# Substitutions in a minibinder against phosphoglycerate mutase

The target is phosphoglycerate mutase from Lactobacillaceae.

Target sequence: MSFNVYMVRHGQTYLNLYHRMQGWSDAPLTEKGQTDGKHAGQLLRHVKFDAAYSSDLARAQTTGRLILAENPSTLTEPVARKEFREEFFGYWEGYDDMLMWHQIGSPKGGNTYNELVEKFGLQETTDLVANADQYHDAETYAQLWERIQAGMQLLRDNAKDGDNILLVTHGTYLRHIMDHYSDTIGAFPGPRNGSVTKLVVDDNSVKVLYTDRLDNIE

Starting binder sequence: MFDDDDEDFDEDSDDDNPDFLIYRLRRAIRMLGRNPGGPDAASLVSLILDLLIKIREAIKKQQ

Computed backbone of the complex, before any changes:
Amino acid sequence: MSFNVYMVRHGQTYLNLYHRMQGWSDAPLTEKGQTDGKHAGQLLRHVKFDAAYSSDLARAQTTGRLILAENPSTLTEPVARKEFREEFFGYWEGYDDMLMWHQIGSPKGGNTYNELVEKFGLQETTDLVANADQYHDAETYAQLWERIQAGMQLLRDNAKDGDNILLVTHGTYLRHIMDHYSDTIGAFPGPRNGSVTKLVVDDNSVKVLYTDRLDNIE
Amino acid sequence: MFDDDDEDFDEDSDDDNPDFLIYRLRRAIRMLGRNPGGPDAASLVSLILDLLIKIREAIKKQQ
């Protein structure tokens, strides 16, 4: 049994615009963010979705509604699930992103998320954030991956052979998918708001067909 | 003074792009200037210095 998953990073929010850490914290889509969602829907118009999922954060649910409004399916709402949430940054939620990465990373020889991932890999970089959270609420790599794998299992448990599934999720979530199932993490600048990443999922594997597409997804 | 920066870089911009580095430098200076006695002031000064080094390095790589 195999099925297609079209993953979309939610449209731009005001926390994206303000360069603030946005894990489980949530903000409305900007006008550009609504356009991101509508454009992703237009880009995916040729795919009749059999099922749709999102994280349960409002920014992902809203983007999913915008996409489905353009789709030939009868679906109007994604099924919202906690398993598809962005990484939880704990006490860092809402903090200035460049300042946080500099504070965590400069003692380690890196000043940005991308520099830290290049130097230490995605697992250690994730755990640096969790270790720096004095309240110990931020997700470790192991905690995040357990949840990502639970989300993949949810898709496998509910999909039928040949299904086309929409999944609206988040930037760091997608980076973890790409790091695990693709060799492009070092060349990948990060998925843009509204971009499409396509997976083929079967009982035992996940194959990434393309990522970070804002056009030409035929 | 520095708030007329119209460029809207997103988080997936190239870390080595000199224009992006200058955008971040301007933003850090504004944050410091708005609250120079705040709890982040020392961290902002450190960030500004490191951004200046990164800008020099990015310019050298383009030569």
């Amino acid at each position: 049994m195999s099925f297609n998953v079209y993953m979309v990073r939610h449209g731009q929010t005001y926390l994206n615009l303000y360069h603030r850490m946005q894990g489980w914290s949530d903000a409305p889509l900007t006008e550009k963010g609504q356009t991101d969602g509508k454009h992703a829907g237009q880009l995916l118009r040729h795919v009749k979705f059999d099922a749709a999922y999102s994280s349960d954060l409002a920014r992902a649910q809203t983007t999913g509604r915008l996409i489905l409004a353009e789709n030939p399916s009868t679906l109007t709402e994604p099924v919202a699930r906690k398993e598809f949430r962005e990484e939880f940054f704990g006490y860092w939620e809402g903090y200035d992103d460049m300042l946080m990465w500099h504070q965590i990373g400069s003692p380690k020889g890196g000043n940005t998320y991308n520099e830290l991932v290049e130097k230490f890999g995605l697992q250690e970089t994730t755990d640096l954030v969790a270790n720096a959270d004095q309240y110990h609420d931020a997700e470790t790599y192991a905690q995040l991956w357990e949840r990502i794998q639970a989300g993949m299992q949810l898709l496998r448990d509910n999909a039928k052979d040949g299904d086309n599934i929409l999944l609206v999720t988040h930037g760091t979530y997608l980076r973890h998918i790409m790091d695990h199932y693709s060799d492009t993490i070092g060349a990948f600048p990060g998925p843009r708001n509204g971009s499409v990443t396509k997976l083929v999922v079967d009982d035992n594997s996940v194959k990434v067909l393309y990522t970070d597409r804002l056009d030409n997804i035929e | 003074m520095f708030d007329d920066d119209d460029e809207d870089f997103d988080e997936d911009s190239d870390d080595d792009n000199p224009d992006f580095l200058i955008y971040r430098l301007r933003r850090a200076i504004r944050m410091l200037g708005r609250n120079p006695g705040g709890p982040d002031a020392a961290s902002l000064v450190s960030l500004i210095l490191d951004l200046l080094i990164k800008i020099r390095e990015a310019i050298k790589k383009q030569q």

All structures and outcomes below come from a structural model and are plausible predictions, unverified by experiment.

1. Changing the binder's glutamate 11 to arginine, arginine 27 to asparagine and methionine 31 to arginine is predicted to be very harmful. Originally, Glu11 pairs with target Arg9, Arg27 pairs with target Asp96 and Asp97, and Met31 rests against Asp96. The variant has no reliable placement. Lost charge pairing is a plausible cause, though no substitution is isolated.

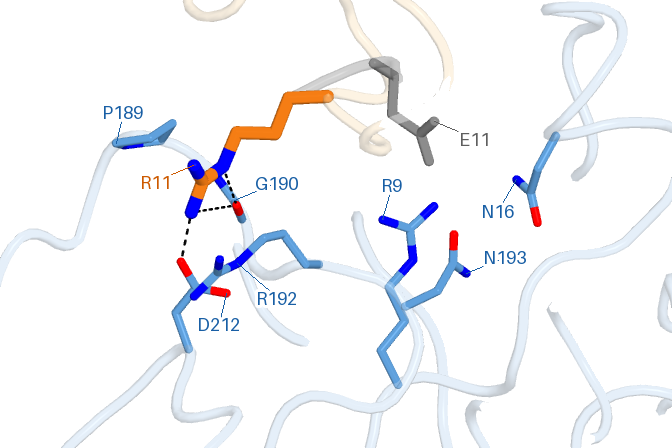
Glutamate 11 to arginine near target Arg9 and Arg192, with the old side chain gray, the new one orange and target residues blue. Here and below, any dashes link polar atoms that lie close in one sampled model; the text goes by what most predictions agree on, which may be fewer bonds.

2. Aspartate 8 to valine, arginine 24 to tryptophan and methionine 31 to tyrosine together score far below the working design, still the starting sequence. The model cannot place this variant with confidence. Binder Arg24 and Met31, in helix 2, normally lie against target Met98 and Asp96, where rigid rings may fit less easily than flexible chains.

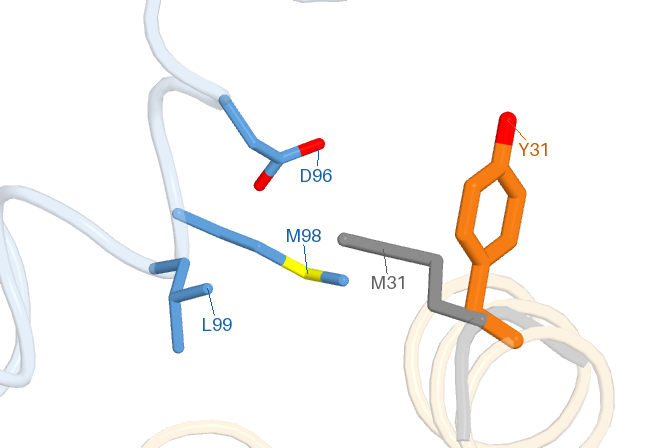
Methionine 31 to tyrosine, overlaid on the earlier pose, with target Asp96, Met98 and Leu99.

3. Aspartate 8 to valine, methionine 31 to leucine and aspartate 50 to threonine are predicted to be harmless, with no gain. Binder Leu31 only grazes target Asp96, and Arg27 loses its salt bridge to target Asp97. Position 50 trades target His102 for Asn111, while binder Ser46 takes up a hydrogen bond to His102. Valine 8 is tolerated here, which points to the helix 2 substitutions in trial 2.

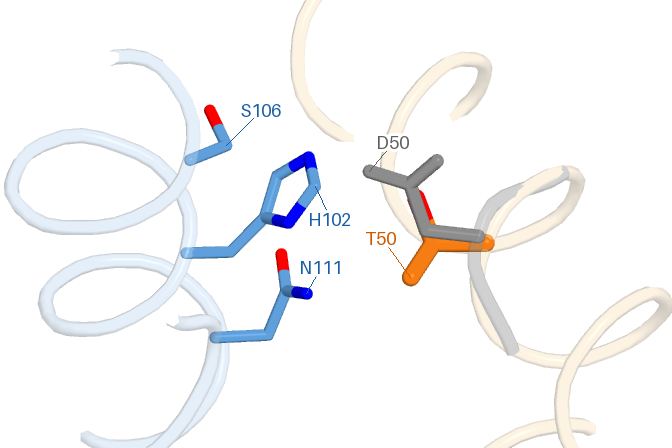
Aspartate 50 to threonine beside target His102, Ser106 and Asn111.

4. With aspartate 8 to glutamate, arginine 27 to alanine and leucine 47 to phenylalanine, the binder scores far lower and has no dependable pose. Alanine cannot reproduce the salt bridges of Arg27, and phenylalanine may crowd target Met98 and His102, which binder Leu47 contacts from helix 3. Either could explain the result.

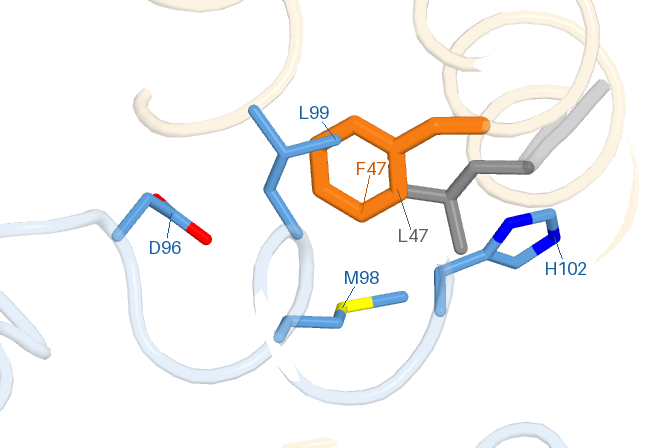
Leucine 47 to phenylalanine near target Met98, Leu99 and His102.

5. Aspartate 40 to phenylalanine, leucine 44 to methionine and aspartate 50 to histidine are jointly predicted to be very harmful. The original helix 3 aspartates hydrogen-bond to target Tyr95 and His102, and binder Leu44 sits against target Leu99. No trustworthy complex emerges, so the responsible substitution remains unknown.

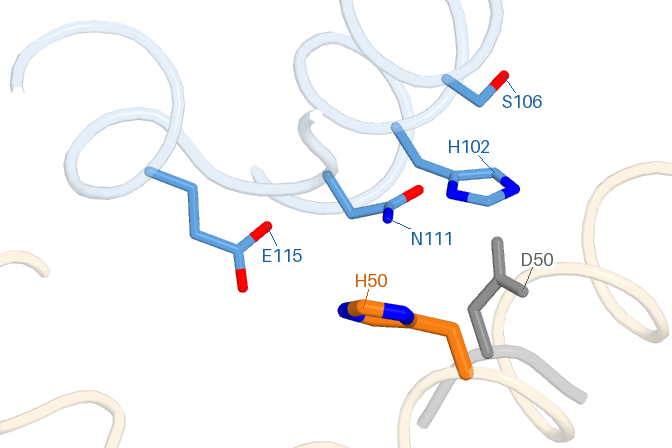
Aspartate 50 to histidine near target His102, Asn111 and Glu115.

6. Aspartate 6 to methionine scores level with the working design. Neither side chain, in the binder's first helix, makes lasting contact with the target, which fits the lack of effect.

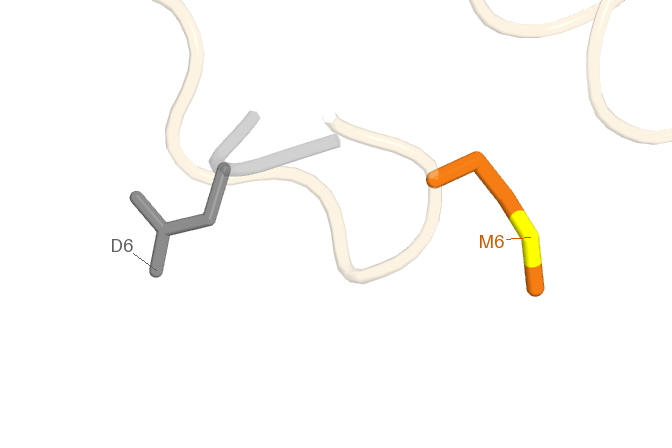
Aspartate 6 to methionine, with the old binder overlaid on the new pose and no target residue near enough to draw.

7. Aspartate 15 to glutamate is predicted to be harmless. The longer side chain, in a binder loop, keeps the hydrogen bond to target Thr112, adds one to Asn114, and no longer lies close to the like charge of Glu115. These apparent gains bring no advantage.

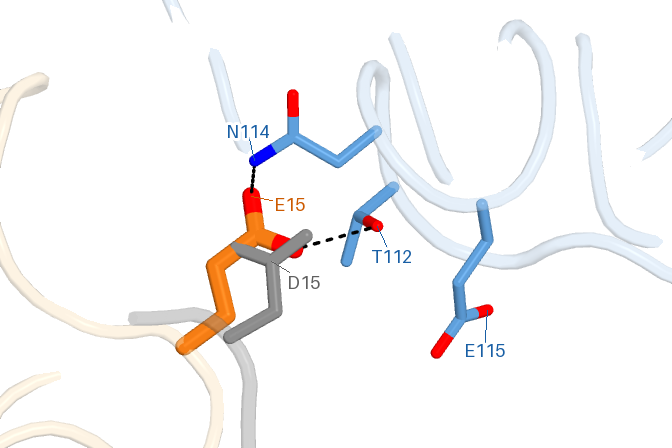
Aspartate 15 to glutamate beside target Thr112, Asn114 and Glu115.

8. In the same loop, aspartate 12 to glutamate leaves the prediction essentially unchanged. Glutamate still rests on target Gly190, and now bonds to its backbone and pairs with target Arg9. Such exposed polar contacts may barely repay the cost of displacing water.

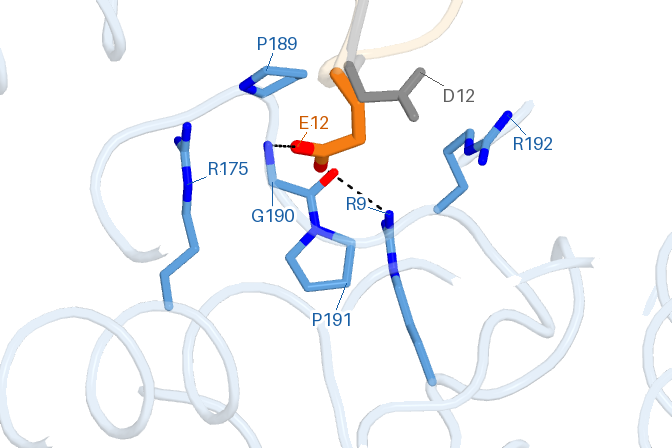
Aspartate 12 to glutamate near target Arg9, Arg175 and Gly190.

9. Aspartate 40 to glutamate scores neither above nor below the working design. It stays against target Leu99 but loses the hydrogen bond to Tyr95, suggesting that this bond is dispensable.

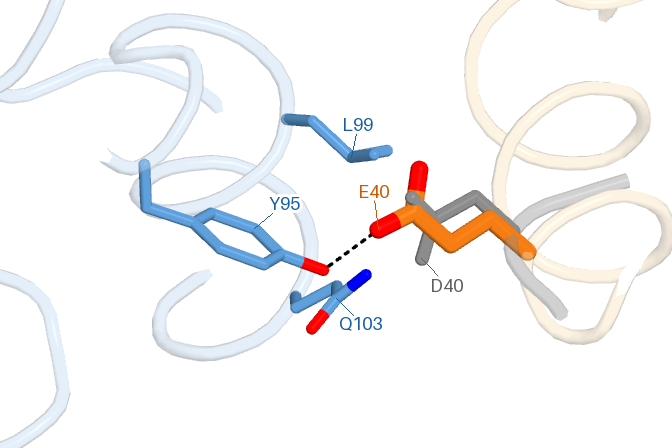
Aspartate 40 to glutamate with target Tyr95, Leu99 and Gln103.

10. Aspartate 50 to tyrosine is predicted to be helpful and enters the working design. Position 50 leaves target His102, laying its ring against Asn111 and hydrogen-bonding to Glu115. Binder Ser46 takes over at His102, and binder Arg27 bonds to the backbone of target Tyr18. The threonine variant of trial 3 makes similar rearrangements without benefit, so the larger ring and its reach to Glu115 may be the difference.

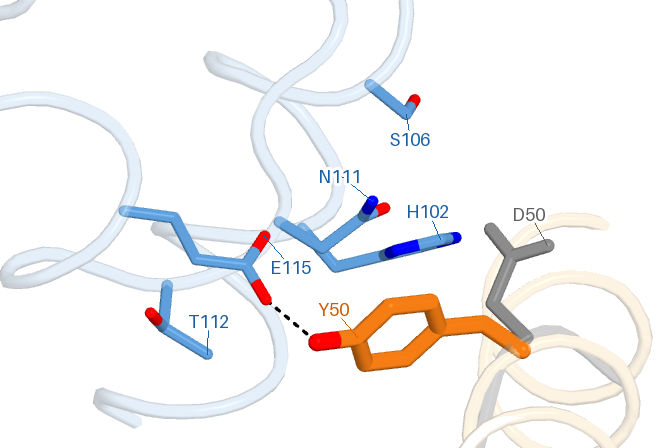
Aspartate 50 to tyrosine with target His102, Asn111 and Glu115.

11. Leucine 47 to serine scores far below the new working design. Binder Leu47 nestles among target Met98, Leu99 and His102, and its backbone hydrogen-bonds to His102. With serine the binder has no reliable position, probably because a small polar group leaves this hydrophobic patch uncovered.

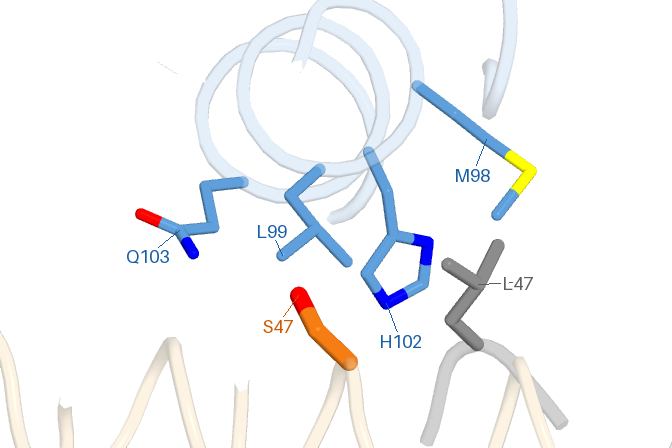
Leucine 47 to serine near target Met98, Leu99 and His102.

12. Leucine 47 to lysine is predicted to be very harmful, again leaving the pose uncertain. Lysine is long enough for the site but would bring a charge against target Met98 and Leu99. The position appears to need nonpolar character as well as bulk.

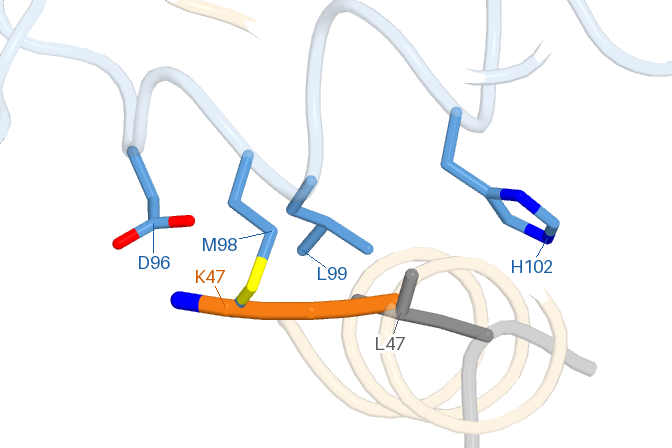
Leucine 47 to lysine, overlaid on the earlier pose, with target Met98, Leu99 and His102.

13. Aspartate 40 to tryptophan, leucine 47 to tyrosine and lysine 54 to tyrosine score far below the working design, without a credible pose. The residues replaced contact target Tyr95 and Gln103, the Met98 patch, and Glu115, respectively. Crowding is plausible, but rings at binder positions 40 and 47 are only ever tested alongside other substitutions.

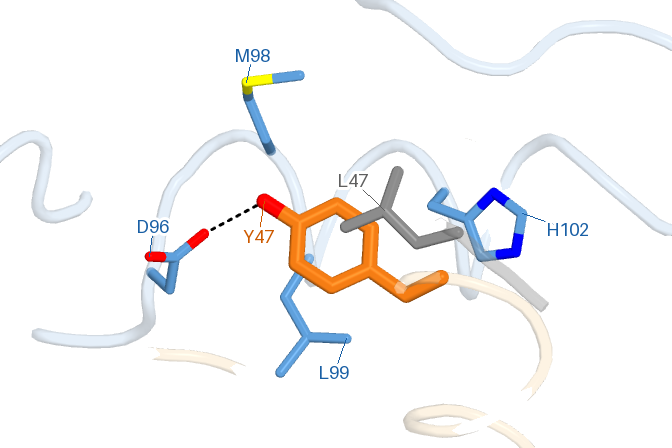
Leucine 47 to tyrosine near target Asp96, Met98, Leu99 and His102.

14. Serine 46 to tyrosine is predicted to be harmful. Serine hydrogen-bonds to target His102, whereas tyrosine merely brushes it, and the backbone bond from binder Leu47 to His102 also disappears. A small side chain seems to let helix 3 sit close to this histidine.

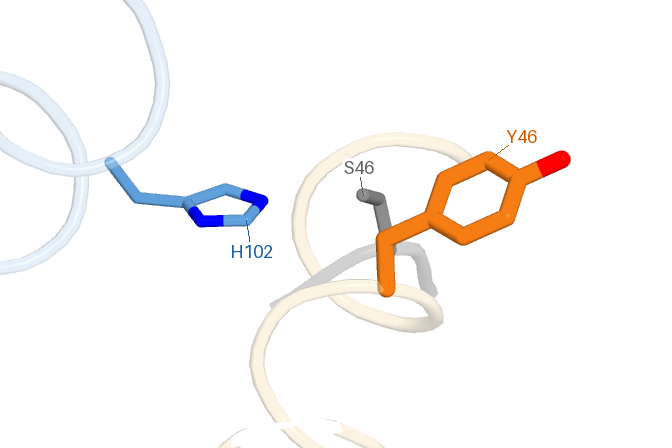
Serine 46 to tyrosine beside target His102.

15. Aspartate 40 to glutamate, serine 43 to aspartate and leucine 47 to methionine prove harmless in the model, but are not retained. Binder Glu40 bonds to target Tyr95, and Asp43 preserves the hydrogen bond to target Gln103. Methionine keeps the contacts of Leu47, supporting the inference that this site suits a flexible, nonpolar chain of about leucine's size.

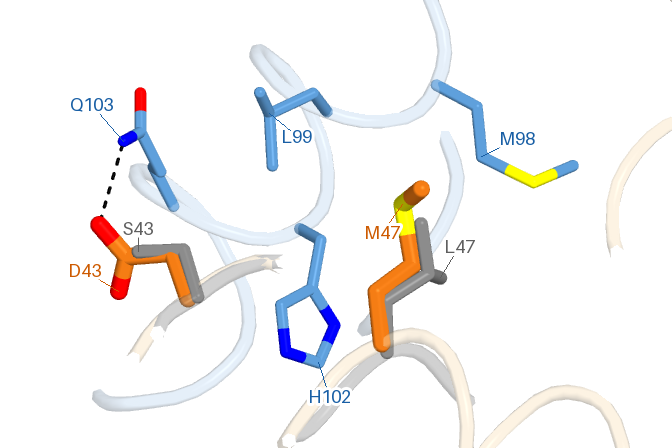
Leucine 47 to methionine and serine 43 to aspartate, with target Met98, Leu99, His102 and Gln103.

16. Aspartate 3 to glutamate, aspartate 6 to methionine and aspartate 12 to threonine score above the working design, and all are carried forward. Binder Glu3 stays clear of the target, while Met6 now makes a hydrophobic contact with target Leu17. Binder Asp12, which in the working design pairs with target Arg9 and Arg175, gives way to a threonine resting on Arg192. Added packing may outweigh the lost salt bridges, but credit cannot be assigned, and methionine 6 alone was neutral in trial 6.

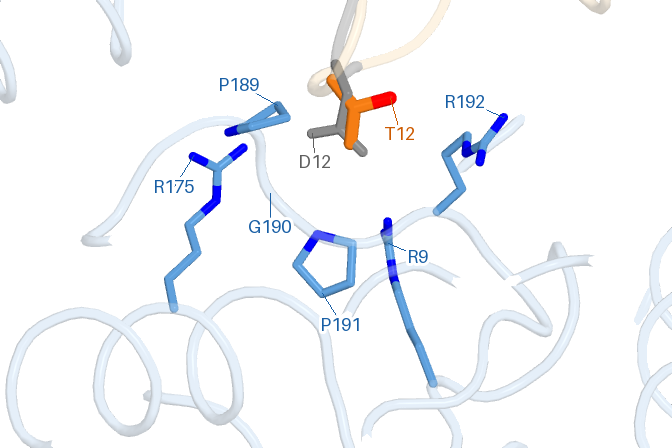
Aspartate 12 to threonine near target Arg9, Arg175 and Arg192.

17. Leucine 52 to glutamine is predicted to be harmful. Neither residue has a persistent target contact, yet binder Arg27 loses target Asp97, Met31 loses target Leu99, and Asp40 loses its bond to target Gln103. The effect is presumably indirect, perhaps because leucine helps hold the binder's helices together.

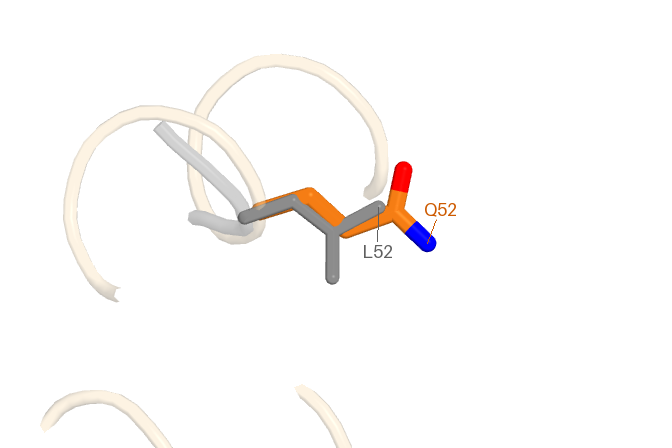
Leucine 52 to glutamine, with no target residue near enough to draw.

18. Glutamate 7 to proline scores below the working design. Both residues only skim target Leu17, so local contacts do not explain the result. Proline may distort helix 1. Further away, binder Tyr23 loses its hydrogen bond to target His19, and binder Arg27 loses contact with His19 and Asp97.

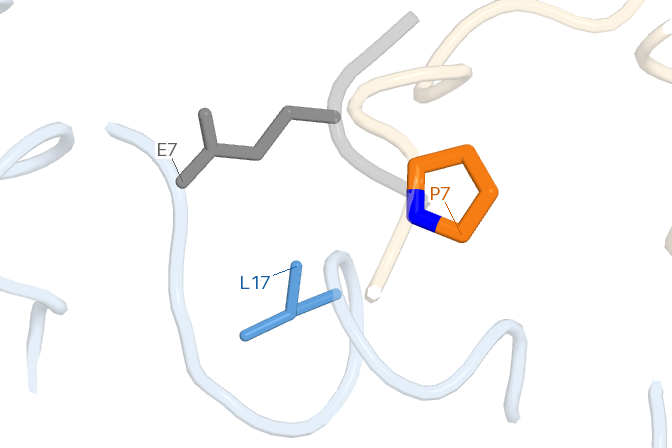
Glutamate 7 to proline beside target Leu17.

The best design is that of trial 16, which scores far above the start and has a confidently predicted interface. It carries aspartate 3 to glutamate, aspartate 6 to methionine, aspartate 12 to threonine and aspartate 50 to tyrosine.

Final binder sequence: MFEDDMEDFDETSDDDNPDFLIYRLRRAIRMLGRNPGGPDAASLVSLILYLLIKIREAIKKQQ

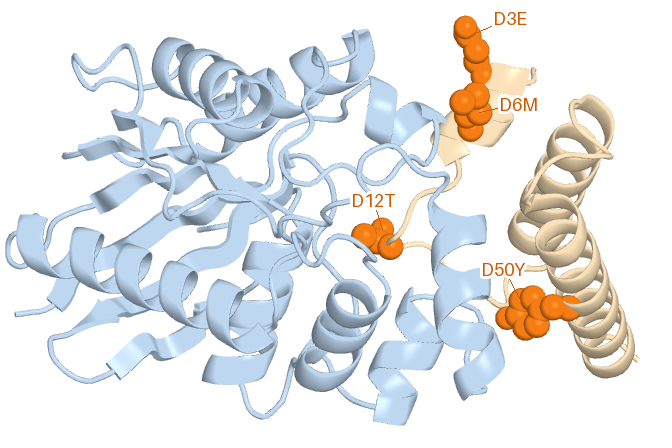
The final complex, with the target pale blue, the binder pale orange and the substituted side chains as orange spheres.

The predictions favor a binder that covers target Met98, Leu99 and His102 with leucine or methionine at position 47, supported by Leu44 and Met31. Around this center they favor a small hydrogen-bonding residue at 46 for target His102, polar residues at 40 and 43 near target Tyr95 and Gln103, and tyrosine at 50 for target Asn111 and Glu115. The best design also keeps Arg27 against target Asp96 and Asp97, Tyr23 against target His19 and Glu11 against target Arg9, although none is tested alone. Met6 and Thr12 are favored as part of a set with Glu3.

The predictions disfavor serine or lysine at 47, a bulky ring at 46, glutamine at 52 and proline at 7. Aromatic residues at 24, 31, 40 and 47 are suspect, on the weaker evidence of combined substitutions. Lengthening the acidic side chains at 12, 15 or 40 brings no predicted gain, even where it adds polar contacts.